# Side-chain swaps in a minibinder against an ABM domain-containing protein

The site on this ABM domain-containing protein poses a problem of mixed chemistry. Small alanines and aromatic rings lie among arginines, glutamines and acidic residues on a mostly helical surface. A binder has to cover nonpolar atoms while leaving the polar groups either a partner or access to water.

Target sequence: MYGTLARARVKPGKADELARVFEQNVELPEGSISVSVLRTDSDPDQVFITGVFASREAYQRNAASPEQDARFRRMRELLVADPEWHDGEVIFARHRAEAESRA

Starting sequence of the 93-residue minibinder: NNEEELSEEEREEAREEMREAFEEFEKLASEIDDEELERAVEVMKEIVENGGEASEEAGDELFEVFRKLKRRGDDELVKYLGEFMQPAFKLNQ

Predicted complex (target, then binder):
């Protein structure tokens, strides 16, 4: 698994609007495992964006695609500056399987 | 089967797309005195000459250039590098 942890700063009060840009993508890109946007408690205009893909190639293919370029341009309009991209291999991950509701 | 792999015709189309994108990228890069762009052109040219085959190291190097060009706002260079990389991904699956 391969992905990024991107640190970004939204324009004042735009974090919820940024989340809506991600919501506009009903389906995750090919090879995507997870995407999340975390808004920090310490600064409501600071976000960390995570994206994890099945492989380095799947990540790079999406990052260099015209579809992702369009998504980035929409996101970028809400940011004060370019994100700080921290790309890397996922060396450990564990997710809880979704449990059924208790009967 | 053809749905899981590229046909020979699809592979040739991908190679032609790479070649066209490379030529446009090289043309723009030649107008800029930038050592990183000169290196990127050399890497892309070698991939084209090898029928679209790229090592992991070459792919990573081009991706790093792609990130830098996006940060600089070099929209035309980003466009053509992206148009080069997409068929390269297809050929190196």
């Amino acid at each position: 698994m391969y992905g990024t942890l991107a640190r970004a700063r939204v324009k004042p009060g735009k974090a919820d609007e940024l989340a809506r840009v991600f919501e506009q993508n009903v389906e995750l890109p090919e090879g995507s495992i997870s995407v999340s946007v975390l808004r920090t408690d310490s600064d409501p205009d600071q976000v960390f964006i995570t994206g994890v893909f099945a492989s380095r190639e799947a990540y790079q293919r999406n990052a260099a695609s015209p579809e992702q370029d369009a998504r980035f341009r929409r996101m970028r309009e809400l940011l004060v500056a370019d994100p700080e991209w921290h790309d890397g291999e996922v060396i450990f991950a564990r997710h809880r399987a979704e449990a059924e509701s208790r009967a | 089967n053809n749905e899981e792999e590229l046909s020979e015709e699809e592979r040739e189309e991908a190679r032609e797309e790479m070649r066209e994108a490379f030529e446009e990228f090289e043309k723009l890069a030649s107008e800029i005195d930038d050592e990183e762009l000169e290196r990127a052109v050399e890497v892309m040219k070698e991939i084209v000459e090898n029928g679209g085959e790229a090592s992991e190291e070459a792919g990573d190097e081009l991706f790093e250039v792609f990130r830098k060009l996006k940060r600089r706002g070099d929209d035309e260079l980003v466009k053509y590098l992206g148009e080069f990389m997409q068929p390269a991904f297809k050929l190196n699956q």

All structures and binding effects described here are computed, and none is measured. Each step makes several swaps in the parent sequence, the best binder up to that point. Residues in the headings belong to the binder.

## Step 1: isoleucine in place of Gln86, leucine in place of Phe89

These two helix 4 swaps leave predicted binding about the same. Binder Gln86 hydrogen bonds to the backbone of target Arg61 and Ala64, whereas isoleucine only rests against them. Leu89 meets target Glu57, Gln60 and Arg61, as phenylalanine does. Nonpolar contact may offset the lost bonds here. The starting design remains the parent sequence.

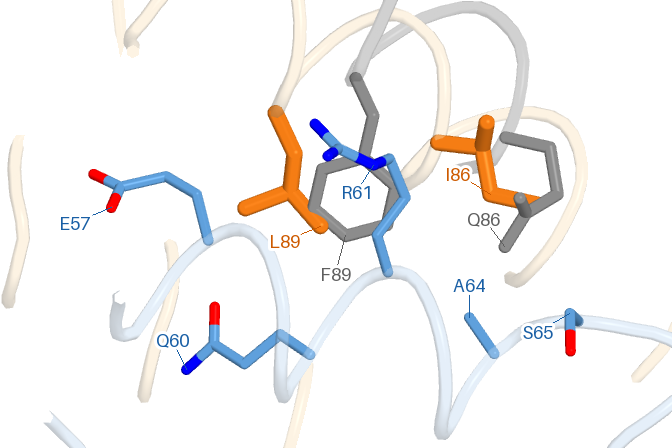
Leu89 and Ile86 near target Glu57, Gln60, Arg61 and Ala64, with old side chains gray, new ones orange and target residues blue. In every panel, a dashed line is a polar contact in that particular model; only those that persist from model to model count as bonds in the text.

## Step 2: tryptophan in place of Phe66, lysine in place of Gln86

Trp66 and Lys86 are predicted to weaken binding and are dropped. Binder Phe66, on helix 3, and Gln86 both meet target Ala64. The variant cannot be placed reliably on the target, so crowding by the larger ring and repulsion between lysine and target Arg61 are only possibilities.

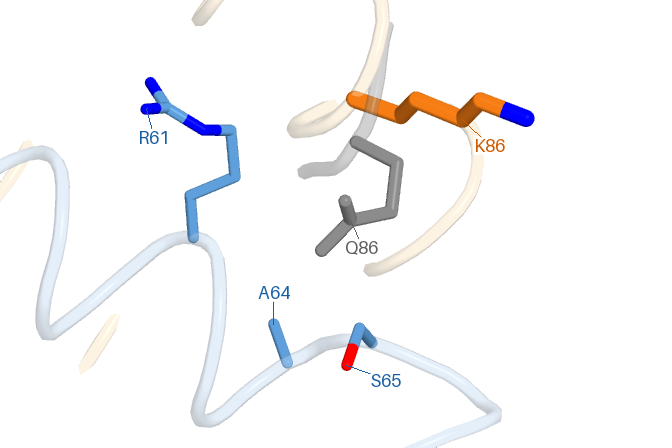
Lysine in place of Gln86, with target Arg61, Ala64 and Ser65.

## Step 3: arginine in place of Phe63, leucine in place of Lys70, tyrosine in place of Phe89

Predicted binding is weaker with this trio, and the parent sequence stands. On binder helix 3, Phe63 lies against target Tyr59, Gln60 and Ala63, and Lys70 forms a salt bridge with target Asp69. The new contacts are uncertain, but leucine cannot keep that bridge, and arginine may be costly to bury where the ring sits.

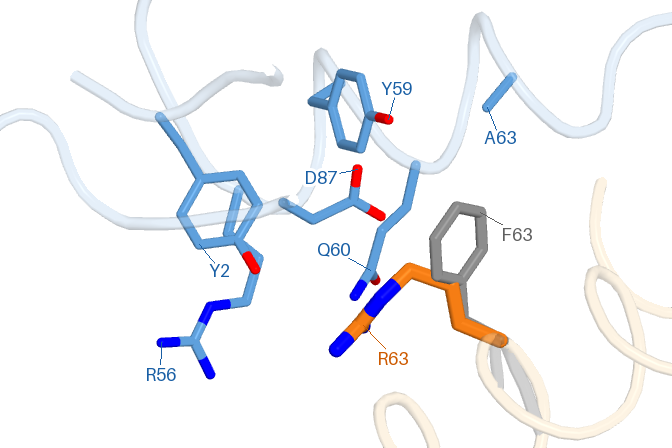
Arginine in place of Phe63, overlaid on the parent's pose near target Tyr59, Gln60 and Ala63.

## Step 4: glycine in place of Asp60, tyrosine in place of Phe66, isoleucine in place of Met85

This combination is predicted to weaken binding and is set aside. Binder Asp60, on helix 3, pairs with target Arg56 and hydrogen bonds to target Gln60, while binder Phe66 and Met85 touch target Ala64. Glycine gives up those polar contacts and may loosen the helix, although no dependable structure supports a single cause.

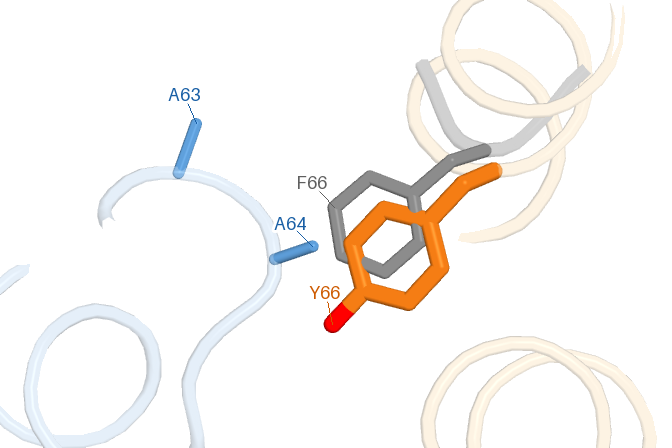
Tyrosine in place of Phe66, beside target Ala63 and Ala64.

## Step 5: asparagine in place of Asp60, glutamine in place of Arg71

With Asn60 and Gln71, predicted binding is essentially unchanged, and neither is kept. Asparagine loses the salt bridge to target Arg56 but hydrogen bonds to both that residue and target Gln60. Binder position 71, on helix 3, only grazes target Asp82 before and after. Neutral hydrogen bonding seems able to stand in for the charge at position 60.

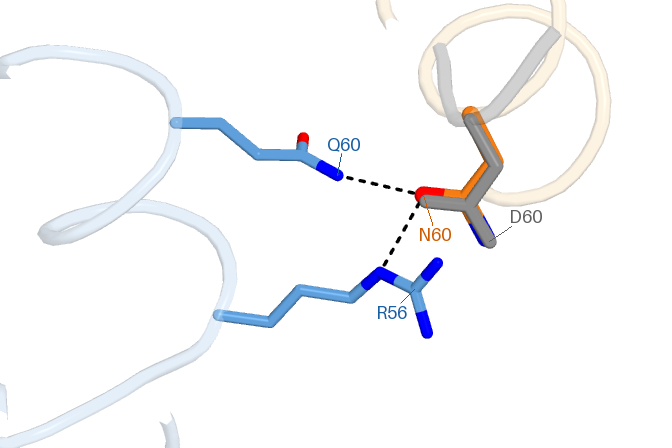
Asparagine in place of Asp60, with target Arg56 and Gln60.

## Step 6: phenylalanine in place of Gly59, tyrosine in place of Lys70

These helix 3 swaps are predicted to strengthen binding, and both enter the parent sequence. Tyr70 trades lysine's salt bridge with target Asp69 for a hydrogen bond and lies against target Asp69 and Phe72. Binder Phe59, like the glycine, hardly reaches target Gln60, and binder Met85 loses contact with target Ala64.

A ring bearing a hydroxyl plausibly suits neighbouring aromatic and acidic residues. Replacing glycine may also steady the helix, so the gain cannot be assigned to either swap alone.

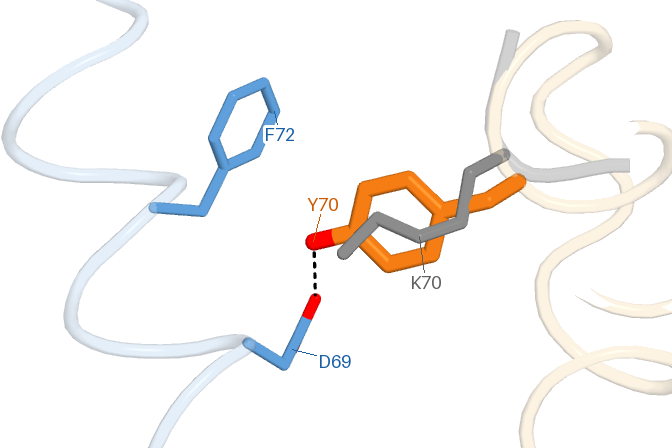
Tyrosine in place of Lys70, with target Asp69 and Phe72.

## Step 7: serine in place of Asn1, threonine in place of Val78, isoleucine in place of Gln86

Predicted binding weakens, so these swaps are not retained. Binder positions 1, in the terminal loop, and 78, on helix 4, have no lasting target contact before or after. Ile86 touches target Ala64 and Ser65 but lacks glutamine's backbone hydrogen bonds and, unlike in step 1, misses target Arg61. The lost bonds may therefore go uncompensated.

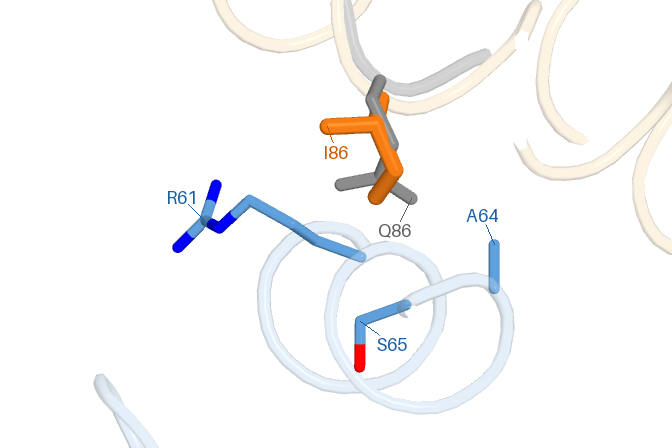
Isoleucine in place of Gln86, with target Arg61, Ala64 and Ser65.

## Step 8: lysine in place of Glu26, tyrosine in place of Val65, asparagine in place of Gln86

The three swaps are predicted to weaken binding and are discarded. Binder Glu26, on helix 1, and Val65, on helix 3, make no consistent target contact, and the variant's placement is unresolved. Asparagine may be too short to reach the target backbone as glutamine does, or the other swaps may disturb the binder's fold.

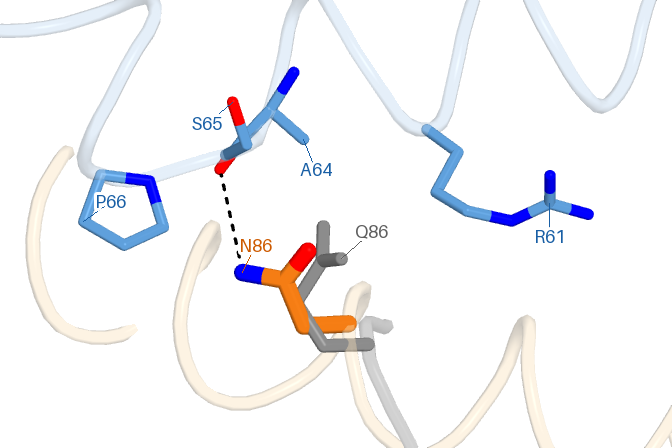
Asparagine in place of Gln86, with target Arg61, Ala64, Ser65 and Pro66.

## Step 9: leucine in place of Phe59, histidine in place of Arg71, methionine in place of Phe89

Predicted binding is far weaker, and the parent sequence is unchanged. Of the binder residues replaced, only Phe89 has substantial contact, lying across target Glu57, Gln60 and Arg61. Flexible methionine may cover their side-chain carbons less well than a flat ring, though the model gives no trustworthy view of the new contacts.

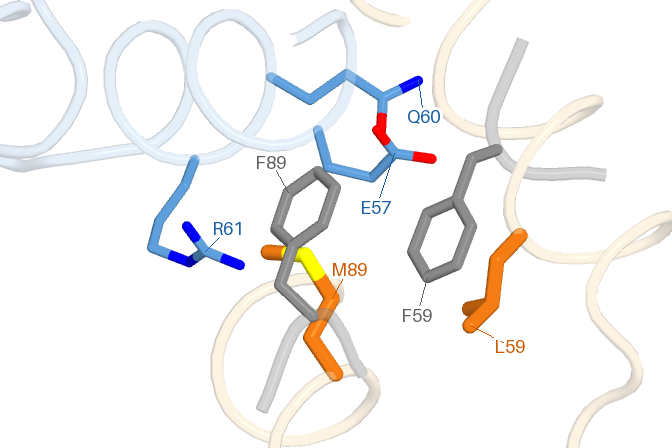
Binder swaps to Met89 and Leu59, with target Glu57, Gln60 and Arg61.

## Step 10: tyrosine in place of Glu56, alanine in place of Phe89, asparagine in place of Gln93

This set is predicted to weaken binding greatly and is dropped. Tyrosine cannot keep the salt bridge from binder Glu56, on helix 3, to target Arg56, and alanine removes the ring at position 89. The binder's terminal Gln93 only brushes target Glu57. The first two losses seem the likelier causes, but the bound arrangement is uncertain.

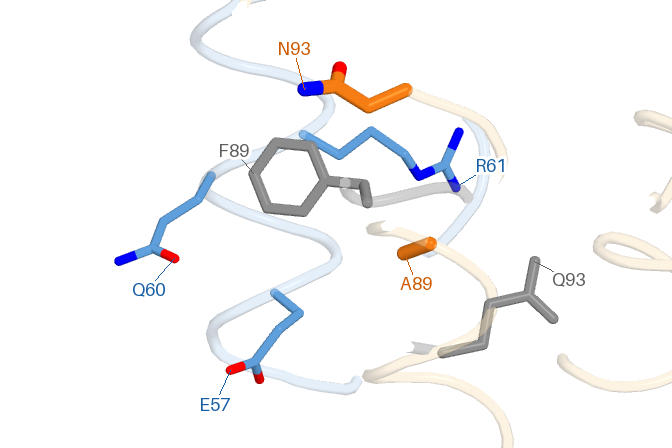
Binder swaps to Ala89 and Asn93, with target Glu57, Gln60 and Arg61.

## Step 11: leucine in place of Phe66, tyrosine in place of Asp75

Leu66 with Tyr75 gives much weaker predicted binding, and the pair is rejected. In the parent sequence, Phe66 touches target Ala64, and Asp75, on helix 4, forms a salt bridge with target Arg73. Losing that charge pair is a plausible cost, but the variant has no well-defined position and the two effects cannot be separated.

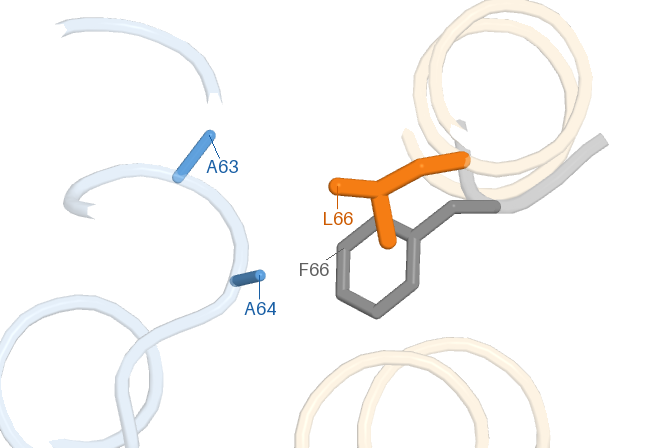
Leucine in place of Phe66, beside target Ala63 and Ala64.

## Step 12: valine in place of Phe63, valine in place of Phe66, leucine in place of Phe89

Replacing all three rings is predicted to weaken binding sharply, so they stay. Together they cover much of the target helix from Glu57 to Ala64. No reliable complex emerges for the variant. Its smaller side chains probably leave gaps, and valine is also a poor helix former.

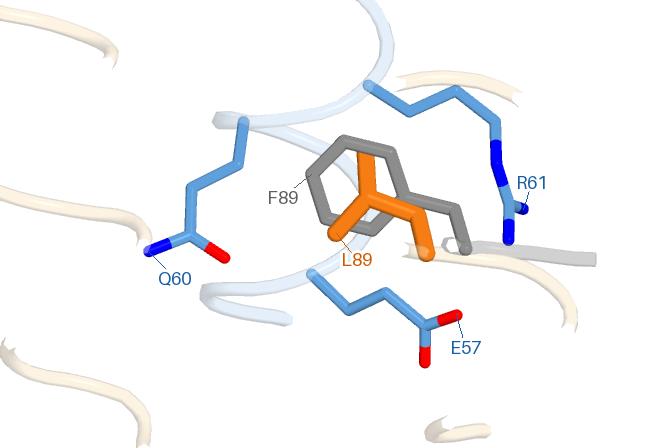
Leucine in place of Phe89, with target Glu57, Gln60 and Arg61.

## Step 13: glutamate in place of Phe63, tyrosine in place of Phe66, leucine in place of Tyr70

Predicted binding is far weaker with these helix 3 swaps, and none is kept. Glutamate puts a charge where binder Phe63 meets target Tyr59 and Ala63, and leucine cannot reproduce the hydrogen bond from binder Tyr70 to target Asp69. Either could matter, as could the added hydroxyl at position 66, since the new geometry is undetermined.

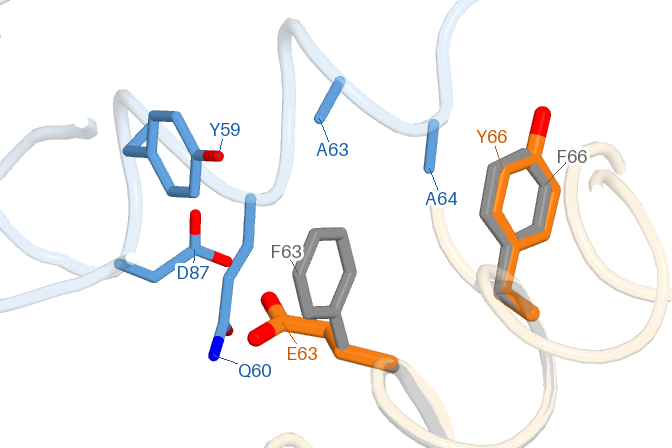
Binder swaps to Glu63 and Tyr66, overlaid on the parent's pose near target Tyr59, Ala63, Ala64 and Asp87.

## Step 14: valine in place of Gln86, glutamate in place of Phe89

Val86 and Glu89 are predicted to weaken binding greatly and go no further. Valine cannot make glutamine's hydrogen bonds to the target backbone, and glutamate replaces a ring with a negative charge near target Glu57. Lost coverage and repulsion are reasonable inferences, although the model does not settle on a binding mode.

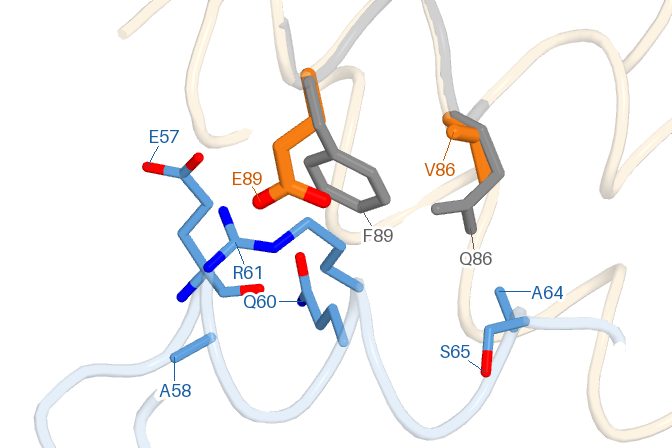
Binder swaps to Glu89 and Val86, overlaid on the parent's pose near target Glu57, Gln60, Arg61 and Ala64.

## Step 15: proline in place of Glu8, alanine in place of Phe63

Predicted binding is much weaker, leaving the parent sequence as it is. Alanine probably vacates the space that binder Phe63 fills against target Tyr59, Gln60 and Ala63. Binder Glu8 has no persistent target contact, but proline could affect helix 1. Without a credible placement, neither explanation is confirmed.

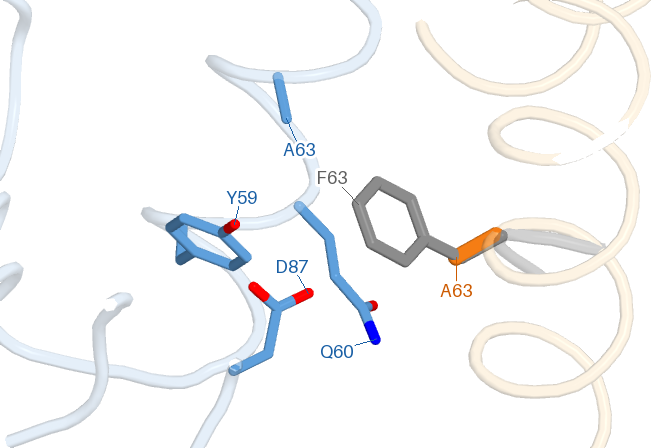
Alanine in place of Phe63, overlaid on the parent's pose near target Tyr59, Gln60 and Ala63.

## Step 16: serine in place of Asn1, threonine in place of Val78, aspartate in place of Lys90

Predicted binding is stronger, and all three swaps join the parent sequence. Binder Lys90, on helix 4, has no regular target partner, whereas Asp90 forms a salt bridge with target Arg61. The backbone of binder Phe89 gains a hydrogen bond to the same arginine.

Binder Ser1 and Thr78 still make no lasting target contact, and both also appear in the unfavorable step 7. This points to the charge reversal as the likely source of the gain, although it is not tested alone.

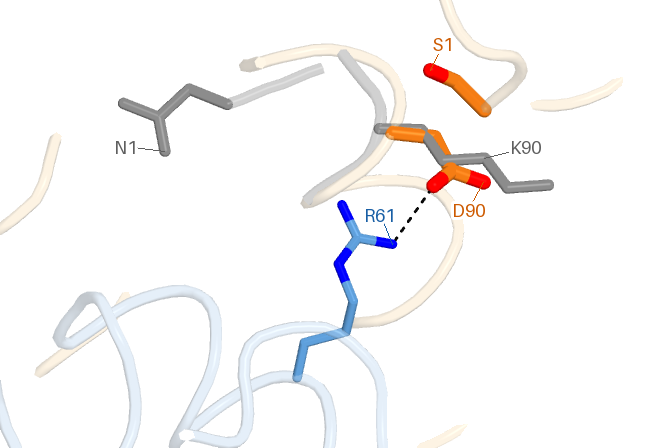
Binder swaps to Asp90 and Ser1, with target Arg61.

## Step 17: lysine in place of Arg19, leucine in place of Phe66, serine in place of Arg71

These swaps are predicted to strengthen binding and are carried forward together. Leu66 touches target Ala63 as well as Ala64, and Ser71 turns arginine's glancing contact with target Asp82 into a hydrogen bond. Binder position 19, on helix 1, stays out of the interface.

Other contacts shift too. Binder Tyr70 exchanges its earlier hydrogen bond to target Asp69 for bonds to the backbone of target Ala63 and Asp69, and binder Met85 regains target Ala64. Binder Gln86 loses target Ser65, and the bond from the Phe89 backbone to target Arg61 disappears. The smaller side chains may let helix 3 seat more snugly. Leucine's acceptance here also suggests that replacing Asp75 is the main problem in step 11.

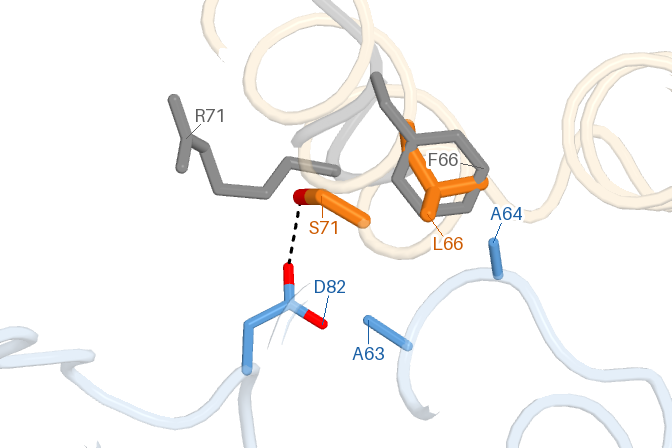
Binder swaps to Leu66 and Ser71, with target Ala63, Ala64 and Asp82.

## Step 18: arginine in place of Glu3, isoleucine in place of Gln86

With Arg3 and Ile86, predicted binding is stronger, and the parent sequence takes both. Isoleucine replaces hydrogen bonds to the backbone of target Arg61 and Ala64 with packing against those residues. Arg3, in the binder's terminal loop, makes a faint new contact with target Glu30 and may add electrostatic attraction.

Ile86 reaches target Arg61 here and in the neutral step 1, but not in step 7. Its value may depend on that contact, though the accompanying swaps differ each time.

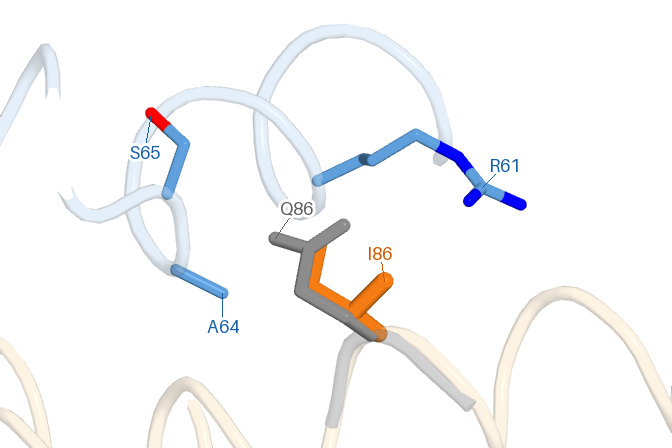
Isoleucine in place of Gln86, with target Arg61, Ala64 and Ser65.

## Step 19: tyrosine in place of Phe59, valine in place of Ser71, tyrosine in place of Phe89

This trio is predicted to weaken binding greatly and is not adopted. Val71 touches target Asp82 without serine's hydrogen bond, and binder Tyr70 loses its bond to the backbone of target Asp69. Tyr89 keeps the ring's contacts and adds a hydrogen bond to target Gln60, which binder position 59 still only skims. The lost bonds may contribute, but the contacts do not explain so large a change.

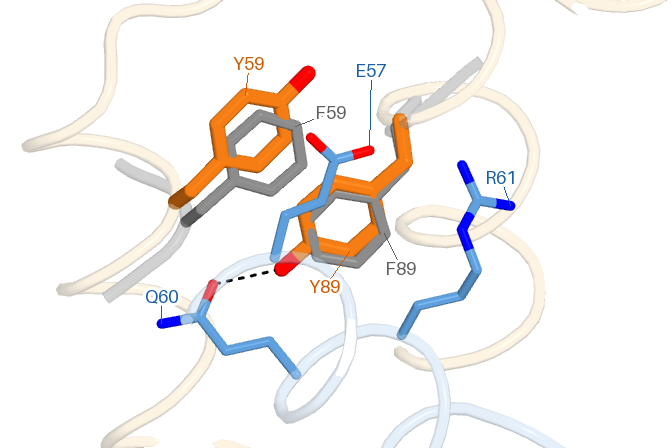
Binder swaps to Tyr89 and Tyr59, with target Glu57, Gln60 and Arg61.

## The final design and what the target favors

The best design is the one from step 18, which also carries the swaps of steps 6, 16 and 17. Its predicted binding is far stronger than that of the starting design, and its interface is modelled with confidence.

Final sequence: SNREELSEEEREEAREEMKEAFEEFEKLASEIDDEELERAVEVMKEIVENGGEASEEAFDELFEVLRKLYSRGDDELTKYLGEFMIPAFDLNQ

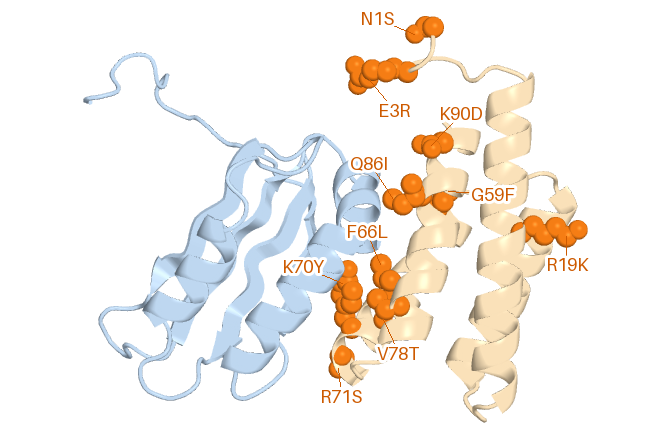
The final complex, with the target pale blue, the binder pale orange and side chains that differ from the start as orange spheres.

The predictions favor a nonpolar centre on binder helices 3 and 4. Phe63 covers target Tyr59, Gln60 and Ala63, and Phe89 covers target Glu57, Gln60 and Arg61. The medium-sized Leu66, Met85 and Ile86 gather around target Ala64, although isoleucine's advantage over glutamine is uncertain and appears to depend on its surroundings.

Around this centre, the favored design matches the target's polar groups. Binder Asp60, Asp75 and Asp90 pair with target Arg56, Arg73 and Arg61, respectively, and asparagine seems tolerated at position 60. Binder Tyr70 offers a ring to target Phe72 and hydrogen bonds to the target backbone, while the small Ser71 bonds to target Asp82. Binder Arg67, which is never varied, engages target Tyr59, Trp85 and Asp87.

The predictions disfavor small or charged residues at binder positions 63 and 89, larger rings at 66, glycine at 60, aliphatic residues at 70 and 71, and loss of the acids at 56 and 75. Because every swap is made alongside others, these preferences are inferences, best supported where they recur, as they do for keeping phenylalanine at 63 and 89.